The target is the toxin-antitoxin biofilm protein TabA from Faecalibacterium.

Target sequence: MICDTLDQLHLYKGFHKNLDTAIAFLAAHPLDTLPLGRTEVDGDEVFINVMDADLKPHTGSHAEYHRLYADLQIDLTGGEGWGYETAPGTEVEPYQPDIGKKDSEDAVFGALGEGRFVLFFPGELHRPGVEMPGCDRVRKAVVKIKMEDKYHG

Starting binder sequence: GIDLEGFDVSNADDVRRLAEEIKRVYAREVEESEELRRKFDKVAALLEDGHPRLAAQWLSIILRLNLGDVEDANRLNLIYLEQQGYPSSRDLQ

The two are predicted to dock like this:
């Protein structure tokens, strides 16, 4: 996982071709120009989902993970907490591509808001959309970055 | 595995030593992949530019995505987050 300021995002170029595509797109397109819904940056290799989301307590939702895509998450308005889950967790439903859900109680907590990003890699158990004092709703972009072409455990 | 005892993500010498240990443990993978060698060259360049924490993050990504060493990548992530002052659920109760 990576958490940093958006002005440092360019320093992560050169690691993965699809991450480079995402970084280049975000550099060329101001965040306030991103429409609600899906924007295809490079078909299914890189795309952006913009949504309005209600925030919940850390215990009020399941942790999630992906097998094919990394999540580069940015709040467009408002701010949210996130958990990087440290326990193995317990599967709450059969895995359905490209999302698994687990119950987990151990986490490291961070904040996401204006001028920051968090990047969760395939297989990393995380909990986005955590409420914080003064934060109960956000508009957010989730950049989906394909890094795997087959499932990993 | 990778020895992370006493590792400091903000100490450029520690991060440099970790990069060399990973290359030693995975010497075959490094020899067989020009892409992987270029990524370690980027780590070295970040260290020379005074970005030890960013270089440590690059090593975590290399461990996970290039080397499939998920356990060591997770351990490095937790050390990084702890040393940046991120609270854990264990620290709260």
């Amino acid at each position: 996982m990576i958490c940093d300021t958006l002005d440092q995002l360019h320093l992560y170029k050169g690691f993965h071709k699809n991450l480079d595509t995402a970084i280049a797109f975000l550099a060329a397109h101001p965040l306030d120009t991103l429409p609600l819904g899906r924007t295809e940056v490079d078909g299914d290799e890189v795309f952006i989902n913009v949504m309005d989301a209600d925030l919940k307590p850390h215990t009020g939702s399941h942790a999630e993970y992906h097998r094919l895509y990394a999540d580069l998450q940015i709040d467009l308005t408002g701010g949210e907490g996130w958990g990087y889950e440290t326990a193995p967790g317990t599967e709450v439903e059969p895995y359905q591509p490209d999302i698994g859900k687990k119950d987990s109680e151990d986490a490291v907590f961070g904040a996401l808001g204006e001028g920051r990003f968090v990047l969760f890699f395939p297989g990393e158990l995380h909990r986005p959309g955590v409420e914080m004092p003064g934060c109960d709703r956000v508009r957010k972009a989730v950049v989906k970055i394909k890094m795997e072409d087959k499932y990993h455990g | 595995g990778i020895d992370l005892e006493g590792f400091d993500v903000s100490n450029a010498d520690d991060v440099r030593r970790l990069a060399e240990e990973i290359k030693r443990v995975y010497a075959r993978e490094v020899e067989e992949s020009e892409e992987l060698r270029r990524k370690f060259d980027k780590v070295a360049a970040l260290l020379e530019d005074g970005h030890p924490r960013l270089a440590a993050q690059w090593l975590s990504i290399i461990l996970r995505l290039n080397l499939g060493d998920v356990e060591d990548a997770n351990r490095l992530n937790l050390i990084y987050l702890e040393q940046q002052g991120y609270p854990s659920s264990r620290d709260l109760q």

All structures and effects on binding here are a prediction model's presumably reasonable guesses, computed rather than measured.

## Round 1

Might the variant with R to F at position 64 and L to V at position 81 be expected to bind more poorly than the starting design, our first reference?

No; binding should be similar, so the reference stays. In helix 4, F64 gives up a salt bridge to target E124 but still rests against E124 and F121, and reaches target Y151. In helix 5, V81 trades target Y84 for W82. The binder also shifts, so gains may offset losses.

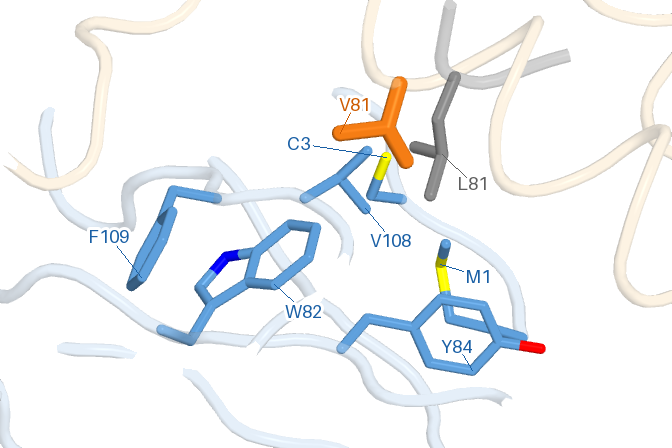
L to V at position 81 near target M1, W82, Y84 and V108, with the old side chain gray, the new one orange and target residues blue. In every panel, a dashed line is a polar contact in that particular model; some don't hold up in repeat predictions, and the text doesn't count them.

## Round 2

Is it correct to say that N to S at position 77 outperforms the reference in predicted binding?

Incorrect; predicted performance is on par, and the swap is dropped. In helix 5, N77 lies against target M1 and Y84 and hydrogen-bonds to Y84 and E124. The shorter serine only grazes M1 and Y84, suggesting that those hydrogen bonds contribute little.

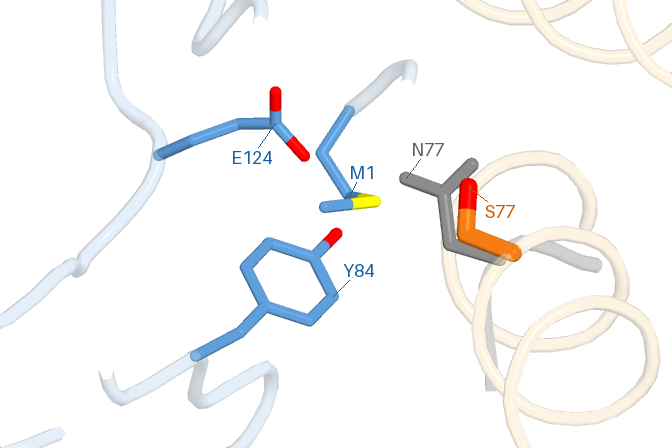
N to S at position 77, with target M1, Y84 and E124.

## Round 3

Would you assess N to E at position 66, S to F at position 88 and R to V at position 90 as damaging to binding?

They aren't; predicted binding improves, and this becomes the reference. In helix 4, N66 only brushes target F15, whereas E66 forms a salt bridge with target K150. In the binder's tail loop, F88 makes light contact, as serine does, while V90 exchanges a salt bridge to target D106 for nonpolar contact with target F109. No single swap can take the credit.

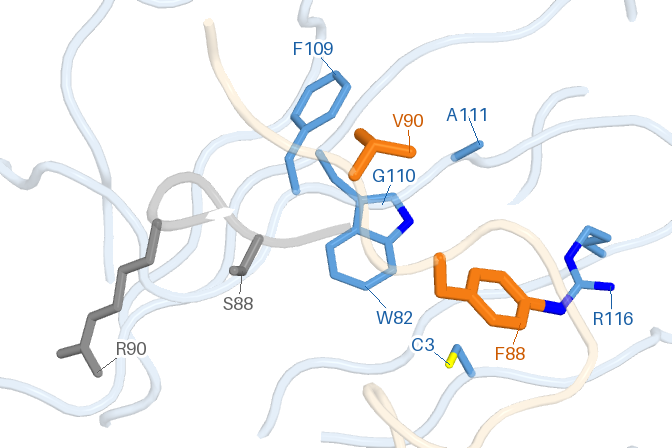
S to F at position 88 and R to V at position 90 near target F109, G110 and A111, with the old binder laid onto the new pose.

## Round 4

Is the interaction with the target likely to be reinforced by I to R at position 61?

No, it is likely to be severely undermined, and I61 stays. From helix 4, isoleucine nestles against target I2, Y12, F15 and F121. Arginine keeps only the two phenylalanines, and binder W58 loses its hydrogen bond to the target's L11 backbone. Pushing a charge into this hydrophobic patch is probably costly.

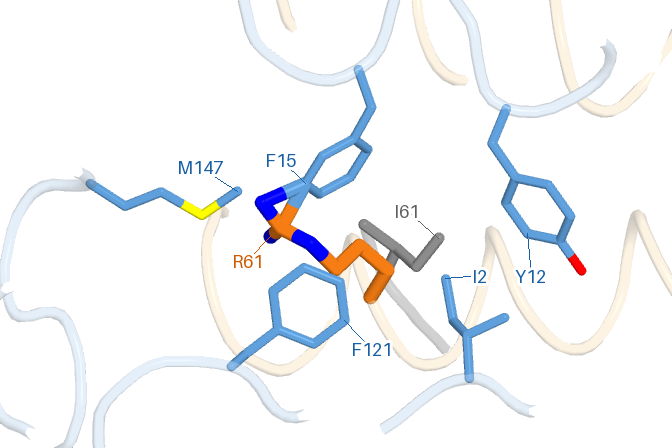
I to R at position 61, with target I2, Y12, F15 and F121.

## Round 5

Might I to F at position 61, V to Y at position 70 and N to F at position 77 be expected to weaken binding?

Yes, much poorer binding is expected, and none is kept. F61 meets the same target residues as isoleucine. In helix 5, Y70 reaches target G153, and F77 loses the hydrogen bond to target Y84. Binder W58, R64 and L65 also lose contacts. The bulky rings may crowd the interface, though their effects cannot be separated.

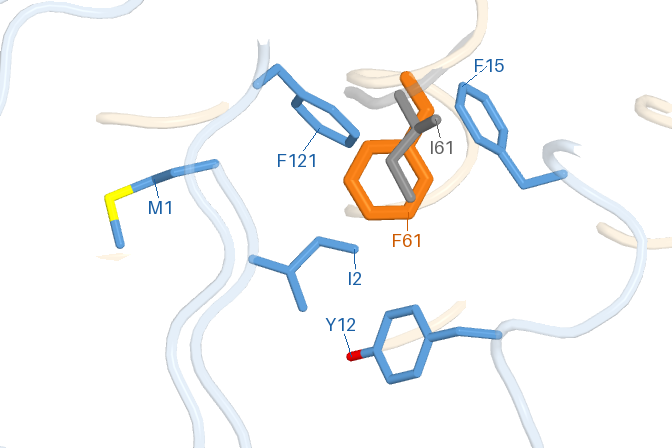
I to F at position 61, with target I2, Y12, F15 and F121.

## Round 6

Is it correct to expect F to S at position 88 to outperform the reference?

Incorrect; predicted binding is on par, and F88 stays. Either side chain merely skims target V108 and F109, although with serine the neighboring loop gains hydrogen bonds to the target's backbone. Since this undoes a swap from round 3, the phenylalanine seems unnecessary for that gain.

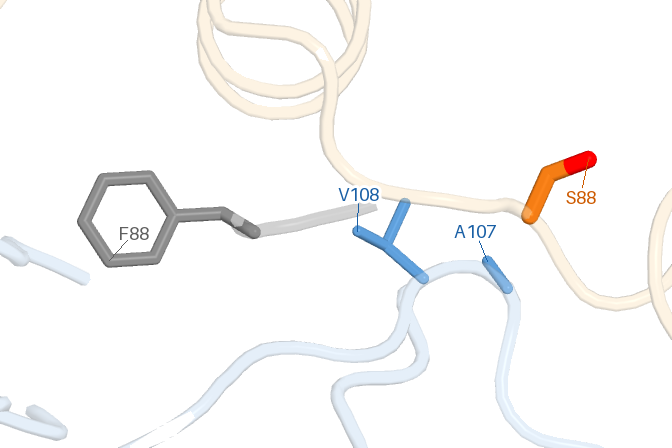
F to S at position 88 near target A107 and V108, with the old binder laid onto the new pose.

## Round 7

In your assessment, do Q to R at position 57 and L to P at position 78 damage binding?

They do; predicted binding suffers greatly, and both are dropped. In helix 4, R57 retains glutamine's hydrogen bond to target Y12 and adds a salt bridge to target D4. P78 contacts target V108 instead of Y84 and T86. Proline lacks the backbone hydrogen a helix relies on, so distortion of helix 5 is a plausible cause, though it is not tested alone.

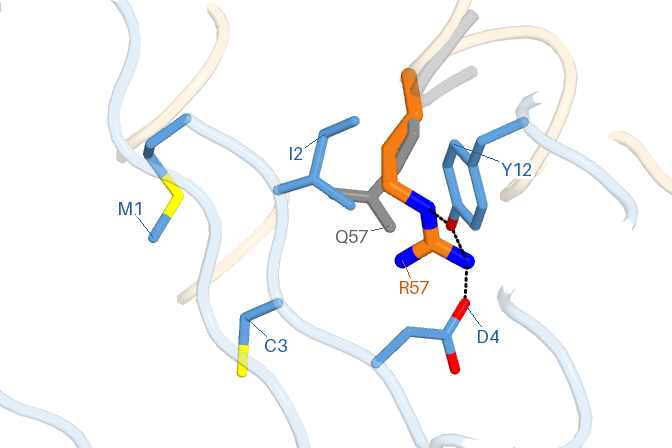
Q to R at position 57, with target I2, D4 and Y12.

## Round 8

Is E to N at position 66 likely to reinforce the interaction?

No, it is likely left as is, and E66 stays. The uncharged asparagine loses the salt bridge to target K150 and finds no lasting partner, while the tail loop gains hydrogen bonds. Another round 3 swap thus appears individually dispensable. That points toward binder V90, although no variant isolates it.

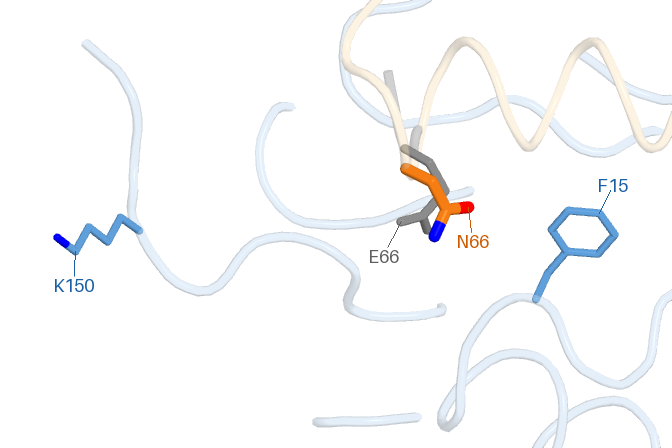
E to N at position 66, with target F15 and K150.

## Round 9

Might the variant with W to Y at position 58 and L to V at position 65 be expected to bind more poorly?

Yes, far poorer binding is expected, so the reference stands. Both sit in helix 4. Y58 still lies against target Y12 and F15, but hydrogen-bonds to the backbone of target Y12 and K13 instead of L11. V65 scarcely reaches target F15, F121 and K150, where leucine sits snugly. Looser packing may explain the loss, but either swap could contribute.

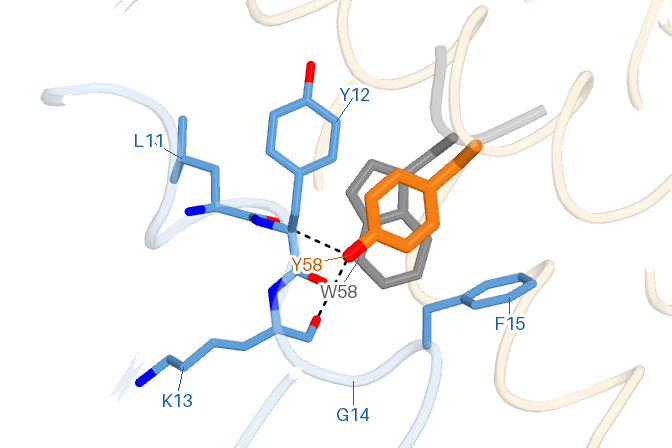
W to Y at position 58, with target L11, Y12, K13 and F15.

## Round 10

Is it correct to say that I to E at position 61 with P to Y at position 87 should outperform the reference?

Incorrect; it is predicted to underperform and is set aside. In the tail loop, Y87 makes a backbone hydrogen bond with target F109 that the reference lacks. E61 loses target Y12 and puts a carboxylate against target I2, F15 and F121. As with arginine, burying a charge is the likely problem.

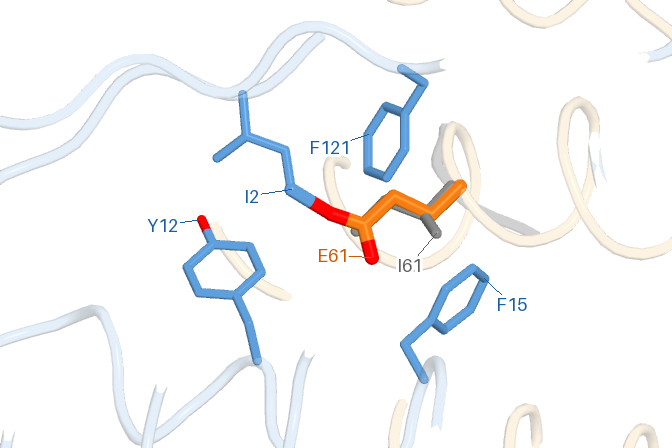
I to E at position 61, with target I2, Y12, F15 and F121.

## Round 11

Would you assess N to D at position 77 as damaging to binding?

It isn't; predicted binding improves, and D77 enters the reference. Aspartate gives up asparagine's hydrogen bond to target Y84 for one to the backbone of target M1, and the tail loop gains backbone bonds to target A107 and F109. Yet D77 also sits near the like charge of target E124, so the contacts do not fully explain the gain.

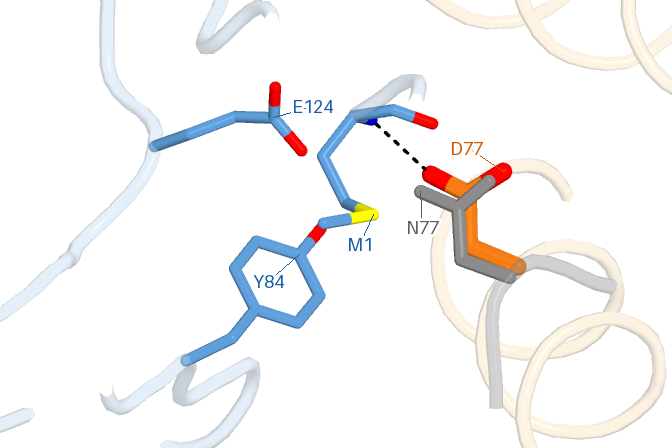
N to D at position 77, with target M1, Y84 and E124.

## Round 12

Is the interaction likely to be reinforced by K to T at position 39?

No, it is likely undermined, and K39 stays. Reaching from helix 3, lysine lies along target F15 and hydrogen-bonds to its backbone. Threonine makes no persistent contact, presumably because it is too short to span the gap.

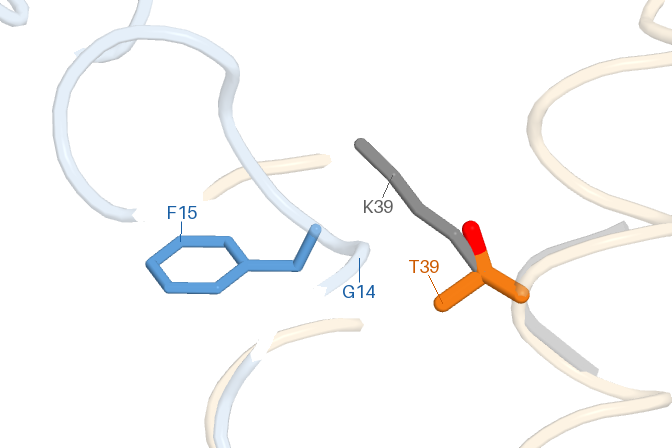
K to T at position 39, with target G14 and F15.

## Round 13

Might L to V at position 54 and I to M at position 61 be expected to weaken binding?

No; the variant should bind better, and it becomes the reference. Both helix 4 positions keep their partners: target L11 and Y12 for V54, and target I2, F15 and F121 for M61. Elsewhere, binder H51 meets target L11, while binder R38 and Q57 hydrogen-bond to the backbone of target G14 and C3, respectively. The smaller valine and flexible methionine may together let the binder settle more comfortably.

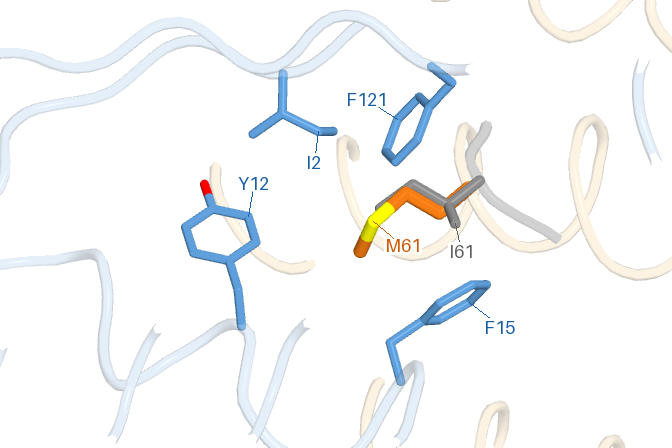
I to M at position 61, with target I2, Y12, F15 and F121.

## Round 14

Is it correct to expect L to E at position 65, Y to V at position 86 and F to W at position 88 to outperform the reference?

Incorrect; predicted performance is on par, and none is kept. E65 still contacts target F15 and F121 and adds a salt bridge to target K150, which may make its charge tolerable. V86 keeps target W82 but loses C3, G110 and R116, while W88 moves from target V108 to F109 and M132. These changes may cancel out.

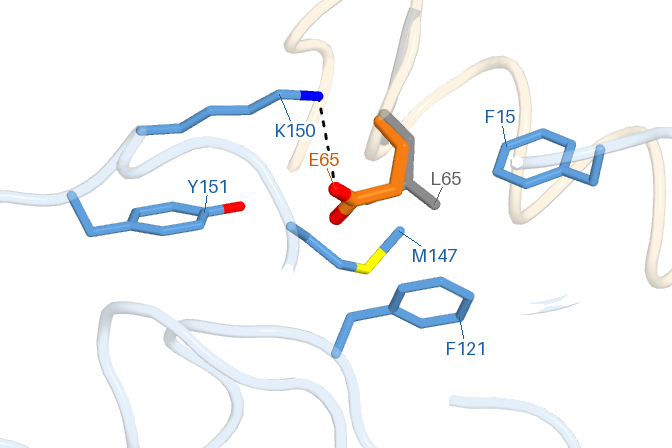
L to E at position 65, with target F15, F121, K150 and Y151.

## Round 15

In your assessment, do R to Y at position 53, W to H at position 58 and Y to V at position 80 damage binding?

They don't; predicted binding is stable, and the reference stays. In helix 4, Y53 replaces a salt bridge to target D4 with a hydrogen bond to the target's C3 backbone, perhaps making up for the one V80 loses in helix 5. H58 covers less surface than tryptophan but preserves the bond to the target's L11 backbone, which tyrosine loses in round 9. That bond may matter more than ring size.

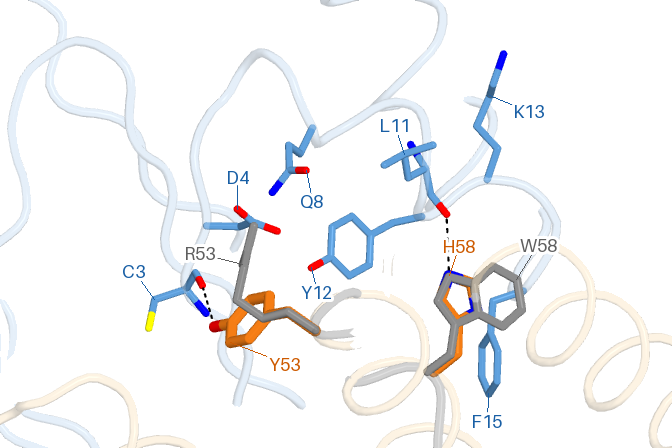
W to H at position 58 and R to Y at position 53, with target C3, D4, L11 and Y12.

## Round 16

Is D to E at position 77 likely to reinforce the interaction?

No, it is likely left as is, and D77 stays. The longer glutamate still rests on target M1 but loses the hydrogen bond to its backbone. It also avoids the close approach to target E124, so reduced repulsion may compensate.

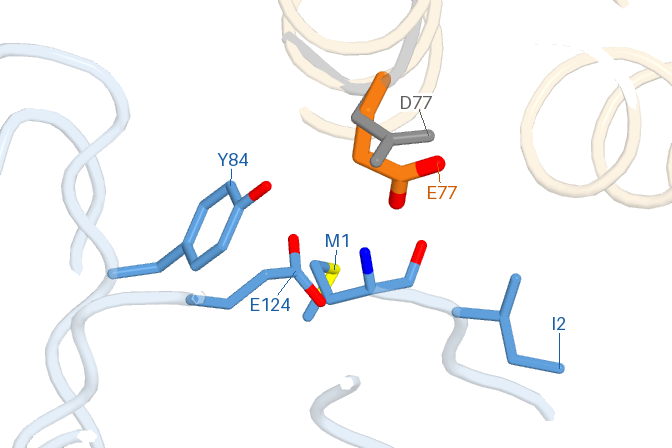
D to E at position 77, with target M1, Y84 and E124.

## Round 17

Might the variant with D to A at position 77 be expected to bind more poorly?

No; binding should be similar, and the reference is unchanged. Alanine only brushes target M1 and Y84, shedding both aspartate's hydrogen bond and its unfavorable charge pairing. Despite round 11, an acid here seems unnecessary in this reference.

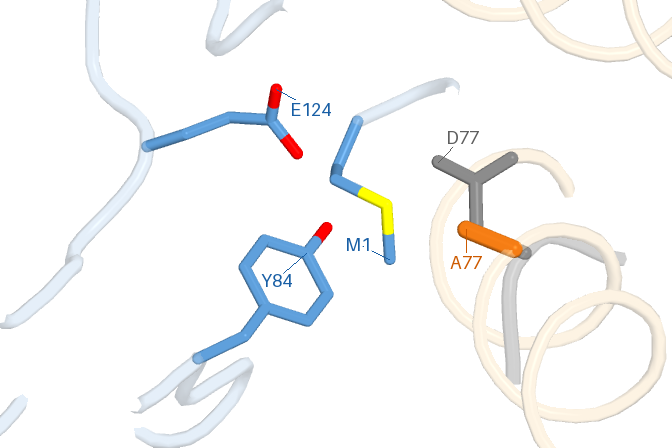
D to A at position 77, with target M1, Y84 and E124.

## Round 18

Is it correct to say that L to F at position 65 should outperform the reference?

Incorrect; predicted binding is on par, and L65 stays. Phenylalanine keeps target F15 and F121 and trades target Y151 for K150, while binder R53 and R64 lose some contacts. The larger ring apparently adds little where leucine already reaches.

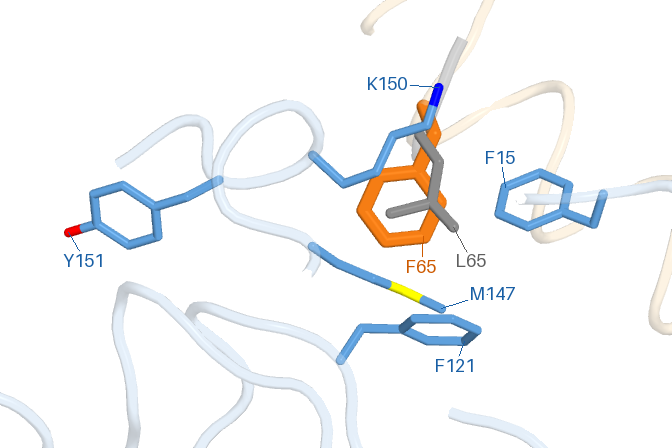
L to F at position 65, with target F15, F121, K150 and Y151.

## The overall best design

The best design is the round 13 variant, predicted to bind far better than the start, with a confidently modelled interface. It carries forward V54, M61, E66, D77, F88 and V90.

Final sequence: GIDLEGFDVSNADDVRRLAEEIKRVYAREVEESEELRRKFDKVAALLEDGHPRVAAQWLSMILRLELGDVEDANRLDLIYLEQQGYPFSVDLQ

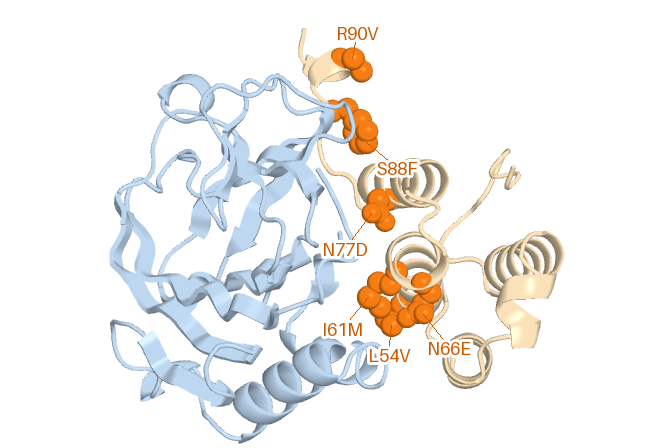
The final complex, with the target pale blue, the binder pale orange and side chains that differ from the start as orange spheres.

## What this target wants

The predictions favor a binder whose helix 4 covers the hydrophobic patch of target I2, Y12, F15 and F121. Binder position 61 suits methionine or isoleucine. Position 58 seems to prefer a ring that hydrogen-bonds to the target's L11 backbone, and position 65 a side chain long enough to reach target F15 and F121, as leucine, phenylalanine and glutamate do. Position 39 favors lysine's long reach to target F15.

Helix 5 and the tail loop extend the interface over target M1, Y84 and F109 and appear more tolerant. Aspartate improves on asparagine at binder position 77, though glutamate and alanine match it in the final design. Position 88 accepts small or large residues, and valine is a reasonable choice at 90.

The predictions argue against a charge at binder position 61 or a short side chain at 39. With less certainty, because these swaps come in groups, they also disfavor phenylalanine at 61 and 77 alongside tyrosine at 70, tyrosine at 58 with valine at 65, and proline at 78.